# Binder design against a Hyphomicrobiales signal recognition particle protein

Target, a signal recognition particle protein from Hyphomicrobiales, or possibly one domain of it: MADTNYDLAESLGNLIAAEEFCDLSYNQDAIASFIEQKVPADDLEFVNSLDTDILYASDQLSEMSGSRKTAFCTQIKRTAKHYGFSK

Starting minibinder: SLKEVQAIAMVELEAIIHEAAENGILPPEKVDRAIHRANRVVHVKLLKLKKAGVKLEELTEEEKQKIIDEVLAQMQ

Predicted structure:
Amino acid sequence: MADTNYDLAESLGNLIAAEEFCDLSYNQDAIASFIEQKVPADDLEFVNSLDTDILYASDQLSEMSGSRKTAFCTQIKRTAKHYGFSK
Amino acid sequence: SLKEVQAIAMVELEAIIHEAAENGILPPEKVDRAIHRANRVVHVKLLKLKKAGVKLEELTEEEKQKIIDEVLAQMQ
Repeated sequence: MADTNYDLAESLGNLIAAEEFCDLSYNQDAIASFIEQKVPADDLEFVNSLDTDILYASDQLSEMSGSRKTAFCTQIKRTAKHYGFSK
Repeated sequence: SLKEVQAIAMVELEAIIHEAAENGILPPEKVDRAIHRANRVVHVKLLKLKKAGVKLEELTEEEKQKIIDEVLAQMQ
């Protein structure tokens, strides 16, 4: 059985959690395509890990404010564009 | 607070993870990732309990151990 890519789940989870926090609107089909390309169809543990990482990141982000949030969201916009999730 | 309960749980979880590596169950190079993962799983479990109205400071030792056991089970 293939090992679950926990690093990918964390990175993707951070990026997904940042969507609402940074007032972004990702292309849902692009996200689905990315997962289909990178995650084996039978790897159910990835989805569970991703869900945990999204919830964790969303809670951690709620503590960020001011210039830290501006810097973070500026980089997130670039990262999301790089992955094809946004224009 | 949530972070205080999380820290208490992580003391035990880190010890368990290190023991697993010492006993050859977990590759030593995966210890830091396992600790990182346990911390996130614990945090989310406590967050869900707090949002459900559970007062985290009033958890018994038995209830805390159950959370630790559930985190370990989820990571397997």

All structures and binding changes here are computed predictions, unconfirmed by measurement.

## 1. Position 74

Upon a swap of Q to R at position 74, in the binder's third helix, the complex is predicted to form about as readily. R74 keeps glutamine's hydrogen bond to target T52 and also reaches the backbone of target N48, without evident benefit. The starting design remains the parent sequence.

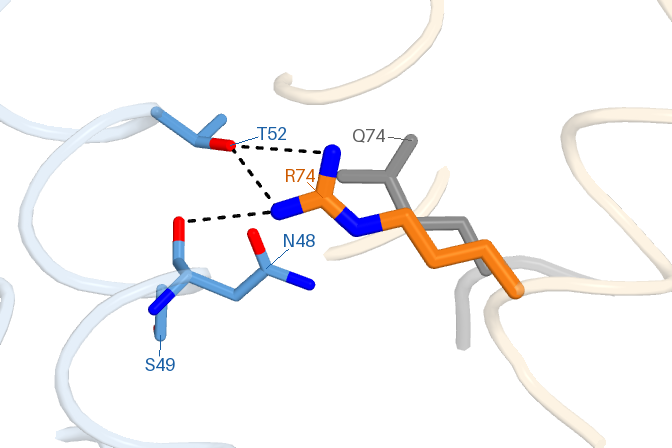
Q to R at position 74 beside target N48, S49 and T52, with the old side chain gray, the new one orange and target residues blue. Dashes in these pictures mark polar contacts in a single prediction; the description keeps to bonds found in a majority of the models.

## 2. Positions 40, 41 and 74

Swapped in together, R to H at position 40, V to I at 41 and Q to R at 74 boost predicted binding. In helix 2, R40 forms salt bridges with target E10 and D53, whereas the shorter H40 hydrogen-bonds to D53 and still rests against target Y56. Position 41 only grazes target T52 either way. R74 again reaches target N48, and binder K30 gains a salt bridge to target D3.

Since R74 alone is neutral, the helix 2 swaps probably contribute, though neither is isolated. This candidate becomes the parent sequence.

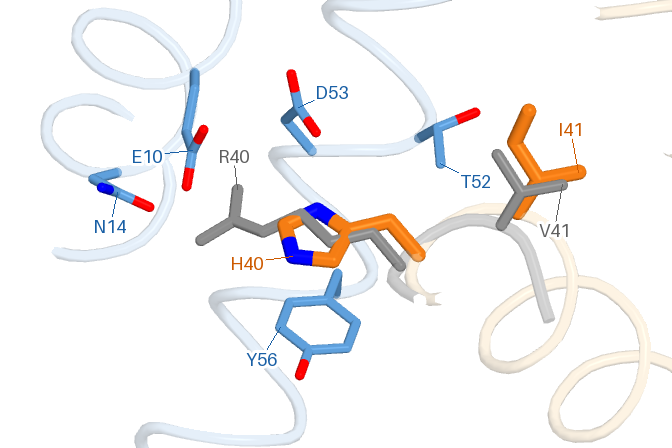
R to H at position 40 and V to I at 41, near target E10, T52, D53 and Y56.

## 3. Positions 47, 48 and 74

Changing L to I at position 47, K to R at 48 and R to K at 74 seems to hurt predicted binding badly. In helix 2, I47 still lies against target D59, and R48 gains a salt bridge to target D51. However, K74 loses arginine's hydrogen bonds, and binder V44 slips off target T52. Even conservative swaps can disturb an interface, and these are discarded.

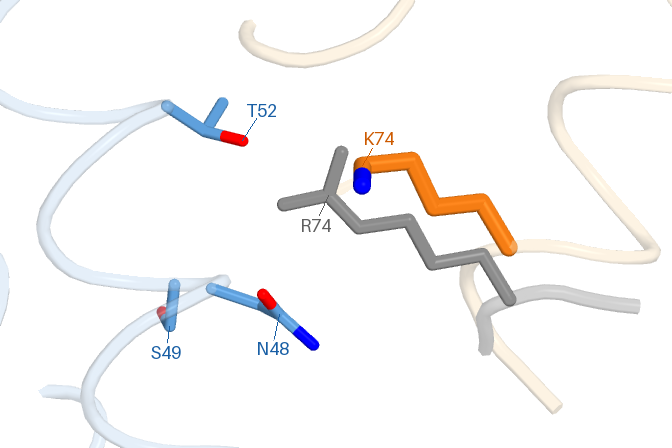
R to K at position 74, near target N48, S49 and T52.

## 4. Positions 40, 43 and 48

With H to F at position 40, H to G at 43 and K to V at 48, the modelled complex forms far less readily. The parent's histidines flank target Y56 and hydrogen-bond to target D53 and D59, bonds that neither new side chain can make. The binder docks differently, with F40 around target I35 and V39, and V48 against target Q28. The parent stays.

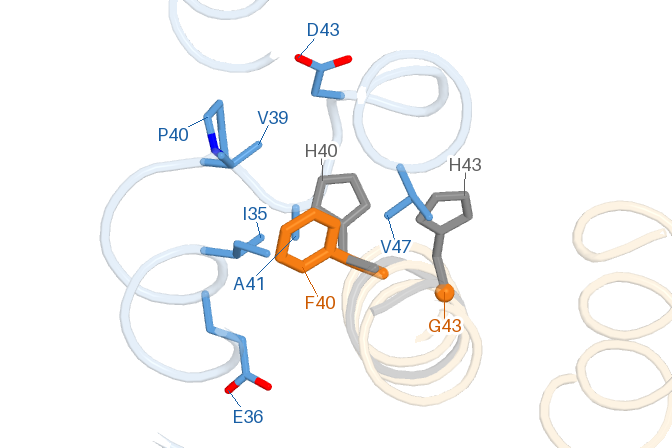
H to F at position 40 and H to G at 43, with the old binder laid onto the new pose near target I35, E36, V39 and V47.

## 5. Position 33

Swapped into the parent sequence, R to Q at position 33 boosts predicted binding. This helix 2 residue gives up a salt bridge to target D7 but keeps its contact with target Y6. The contacts do not explain the gain, though a shorter, neutral side chain may sit more easily beside the ring. Q33 is carried forward.

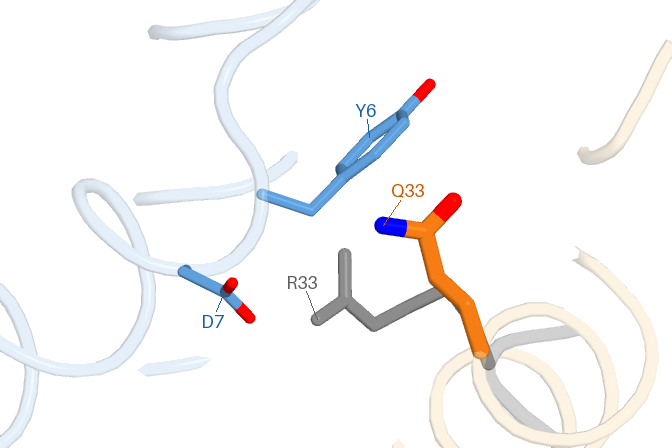
R to Q at position 33, beside target Y6 and D7.

## 6. Positions 8, 12 and 51

Changing I to E at position 8, E to R at 12 and K to R at 51 seems to do little to predicted binding. The first two, in helix 1, make no lasting contact with the target before or after, and R51 in helix 2 merely brushes target D59. The parent is unchanged.

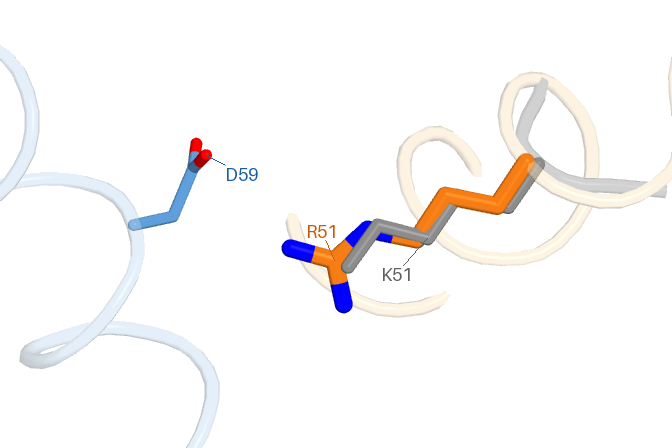
K to R at position 51, near target D59.

## 7. Position 14

Upon a swap of E to K at position 14, the complex is expected to form about as readily. Neither side chain engages the target from this helix 1 position, which probably explains why reversing the charge matters so little. The swap is not kept.

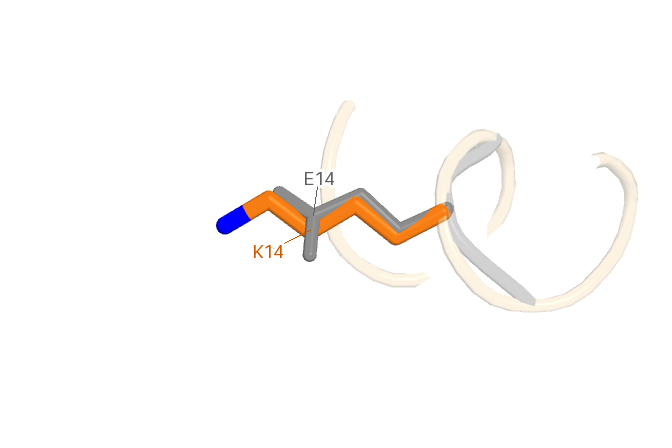
E to K at position 14, with no target residue close enough to draw.

## 8. Positions 47, 48 and 74

Introduced together, L to F at position 47, K to L at 48 and R to F at 74 severely impair predicted binding. No reliable docking emerges, and the parent stays. F74 cannot supply arginine's hydrogen bonds, and F47 may crowd target D59, but their effects cannot be separated from that of L48.

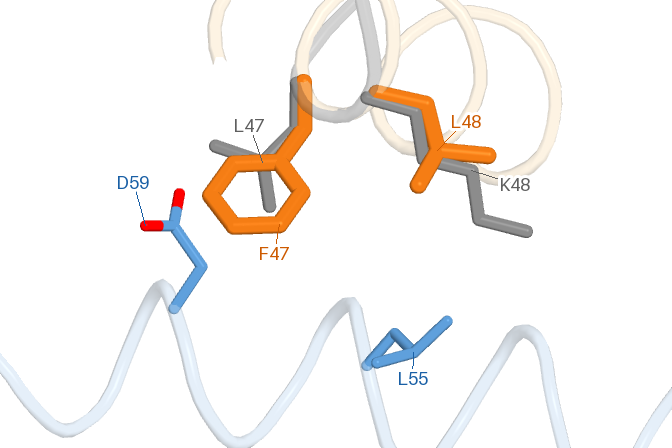
L to F at position 47 and K to L at 48, laid onto the earlier pose near target L55 and D59.

## 9. Position 37

The change of R to W at position 37 seems to hurt predicted binding greatly. In the parent's helix 2, R37 lies against target Y6, hydrogen-bonds to it and forms a salt bridge with target E45. Tryptophan replaces that flexible, charged arm with a bulky ring, and the binder finds no convincing placement. R37 is retained.

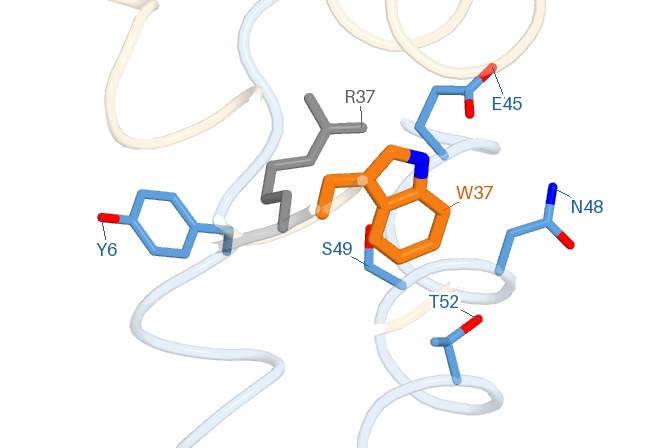
R to W at position 37, near target Y6, E45 and S49.

## 10. Position 37

Upon a swap of R to E at position 37, the modelled complex forms less readily. E37 still touches target Y6, but loses the salt bridge to target E45 and brings negative charge near target D53. Binder M75 gains contact with Y6, while binder R74 loses its bond to target N48. Both replacements suggest that position 37 needs positive charge, so arginine stays.

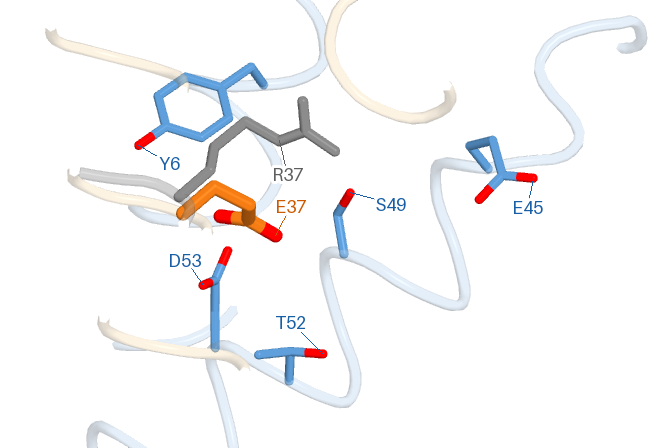
R to E at position 37, near target Y6, E45 and D53.

## 11. Positions 33, 39 and 44

Swapped into the parent sequence, Q to L at position 33, N to L at 39 and V to D at 44 sharply impair predicted binding. Docking becomes uncertain, and the candidate is dropped. The parent's N39 only skims target Y56, but V44, also in helix 2, nestles among target T52, L55 and Y56. Burying a charge there is a plausible cause, though not an isolated one.

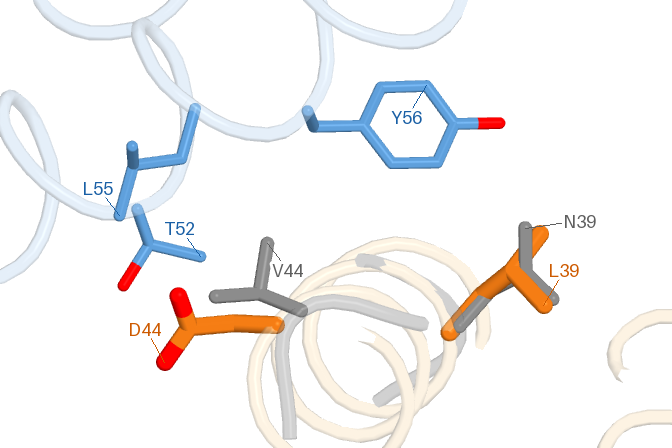
V to D at position 44 and N to L at 39, laid onto the earlier pose near target T52, L55 and Y56.

## 12. Positions 33, 37 and 47

Changing Q to D at position 33, R to L at 37 and L to V at 47 seems very harmful to predicted binding. No dependable complex is found, so the parent stands. L37 cannot pair with target E45, D33 adds an acid near an already acidic surface, and V47 has less reach toward target D59. Any of these could contribute.

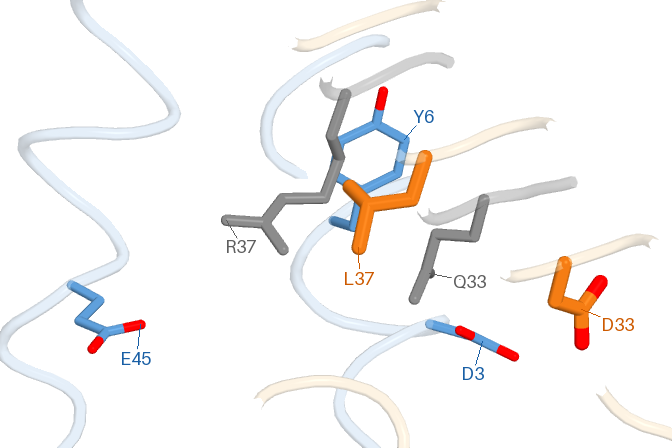
R to L at position 37 and Q to D at 33, near target D3, Y6 and E45.

## 13. Positions 33, 37 and 74

With Q to N at position 33, R to T at 37 and R to Y at 74, the complex is predicted to form far less readily. The binder has no well-defined placement, perhaps because it loses both the arginine that pairs with target E45 and the one that bonds to target N48 and T52. None of these swaps is kept.

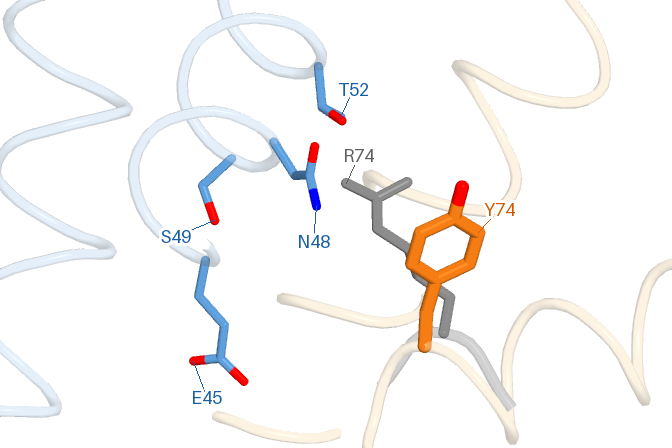
R to Y at position 74, near target E45, N48, S49 and T52.

## 14. Position 48

Placed in the parent sequence, K to Y at position 48 impairs predicted binding. Lysine only brushes target L55, whereas tyrosine presses against it, so the contacts do not explain the decline. Losing positive charge opposite an acidic target may matter. K48 stays.

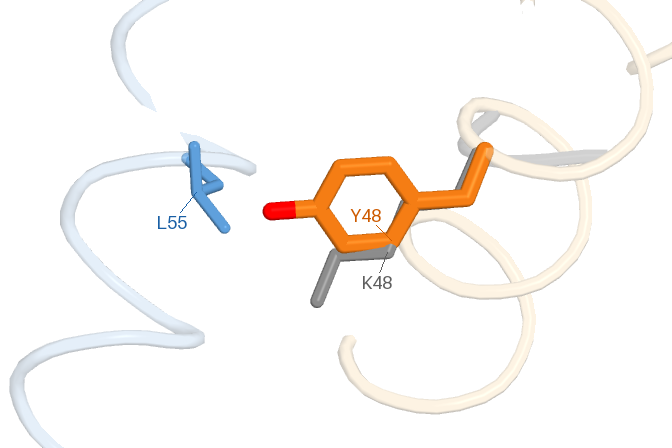
K to Y at position 48, beside target L55.

## 15. Position 40

The change of H to E at position 40 seems to hurt predicted binding severely. Histidine hydrogen-bonds to target D53 and leans on target Y56, while with glutamate no trustworthy docking appears. Repulsion from target D53 and E10 is the likely reason, and H40 is retained.

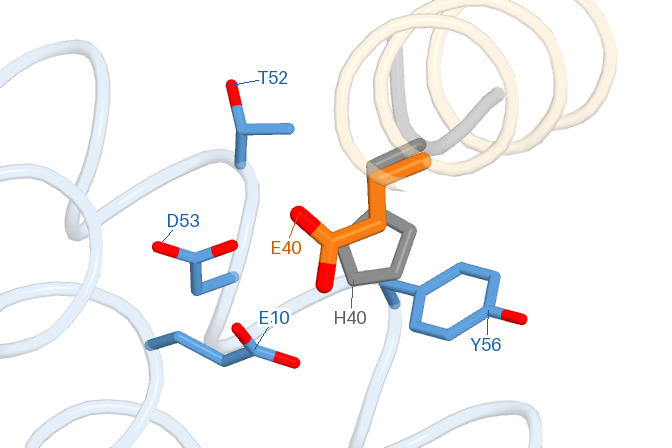
H to E at position 40, near target E10, D53 and Y56.

## 16. Positions 33, 44 and 74

Upon swaps of Q to L at position 33, V to Y at 44 and R to H at 74, the modelled complex forms far less readily. The binder fails to settle on a site, and the parent stays. Tyrosine may be too large for valine's niche beside target L55 and Y56, and histidine too short to reach target N48.

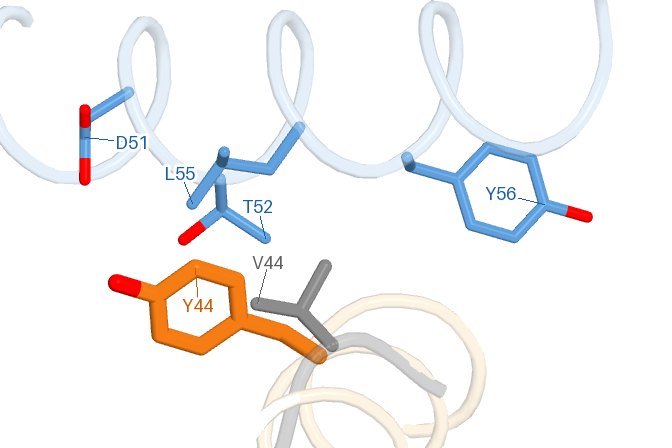
V to Y at position 44, laid onto the earlier pose near target T52, L55 and Y56.

## 17. Positions 33, 48 and 74

Swapped in together, Q to H at position 33, K to L at 48 and R to K at 74 greatly impair predicted binding. H33 leaves target Y6 and only grazes target D7, L48 makes no lasting contact, and K74 keeps neither of arginine's hydrogen bonds. Positive charge alone apparently cannot reproduce those bonds. The candidate is set aside.

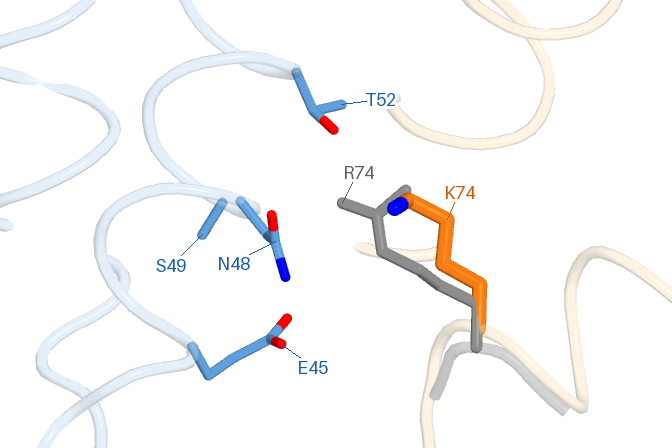
R to K at position 74, near target E45, N48 and T52.

## 18. Positions 12, 40 and 74

Changing E to R at position 12, H to I at 40 and R to Q at 74 seems to hurt predicted binding. R12 stays clear of the target. I40 touches target Y56 but cannot hydrogen-bond to target D53, and Q74 holds target T52 without reaching N48. Binder R37 shifts its salt bridge from target E45 to D53. The parent is kept.

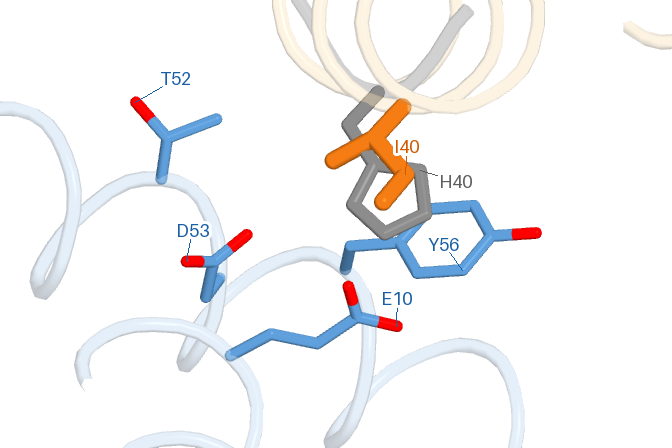
H to I at position 40, near target E10, D53 and Y56.

## 19. Positions 6, 14 and 72

With Q to K at position 6, E to K at 14 and L to V at 72, the complex is predicted to form more readily. K6 in helix 1 just reaches target Y56, while K14 and V72, the latter in helix 3, remain off the interface. The contacts offer little explanation. Added positive charge may suit the acidic target, although K14 alone is neutral in effect. All three swaps are kept.

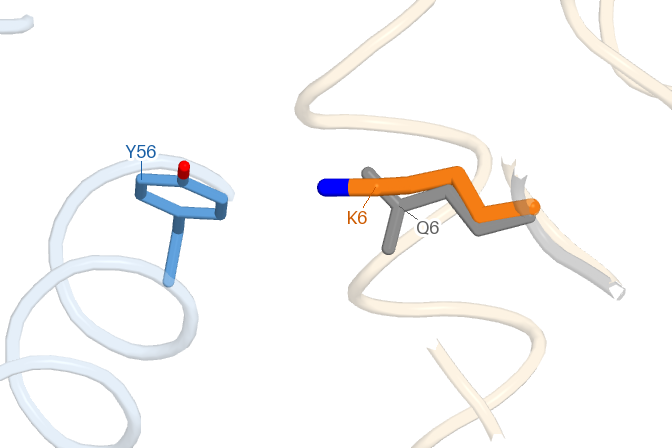
Q to K at position 6, near target Y56.

## What the predictions favor

That last candidate is the best overall, with a confidently modelled interface and far better predicted binding than the starting design.

Final minibinder: SLKEVKAIAMVELKAIIHEAAENGILPPEKVDQAIHRANHIVHVKLLKLKKAGVKLEELTEEEKQKIIDEVVARMQ

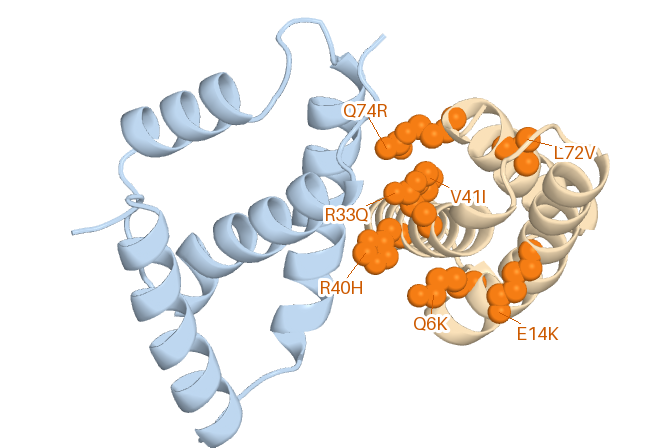
The final complex, with the target pale blue, the binder pale orange and side chains that differ from the start as orange spheres.

Binder helix 2 carries most of the interface. The predictions favor a compact hydrophobic residue, V44, against target T52, L55 and Y56, with binder L47 alongside target D59. Around these sit hydrogen-bonding histidines: binder H36, H40 and H43 meet target E10, D53 and D59, respectively.

Positive charge suits particular places, with binder R37 facing target E45 and binder K30 facing target D3, but neutral glutamine is preferred to arginine at position 33, beside target Y6. From helix 3, binder R74 reaches target N48 and T52, although it brings no predicted gain alone.

The predictions argue against acids at binder positions 37 and 40, tryptophan at 37 and tyrosine at 48. Charge or bulk at 44 and replacements at 47 or 74 also look unfavorable, though that evidence comes only from combined swaps. An added contact or salt bridge does not by itself mean better predicted binding.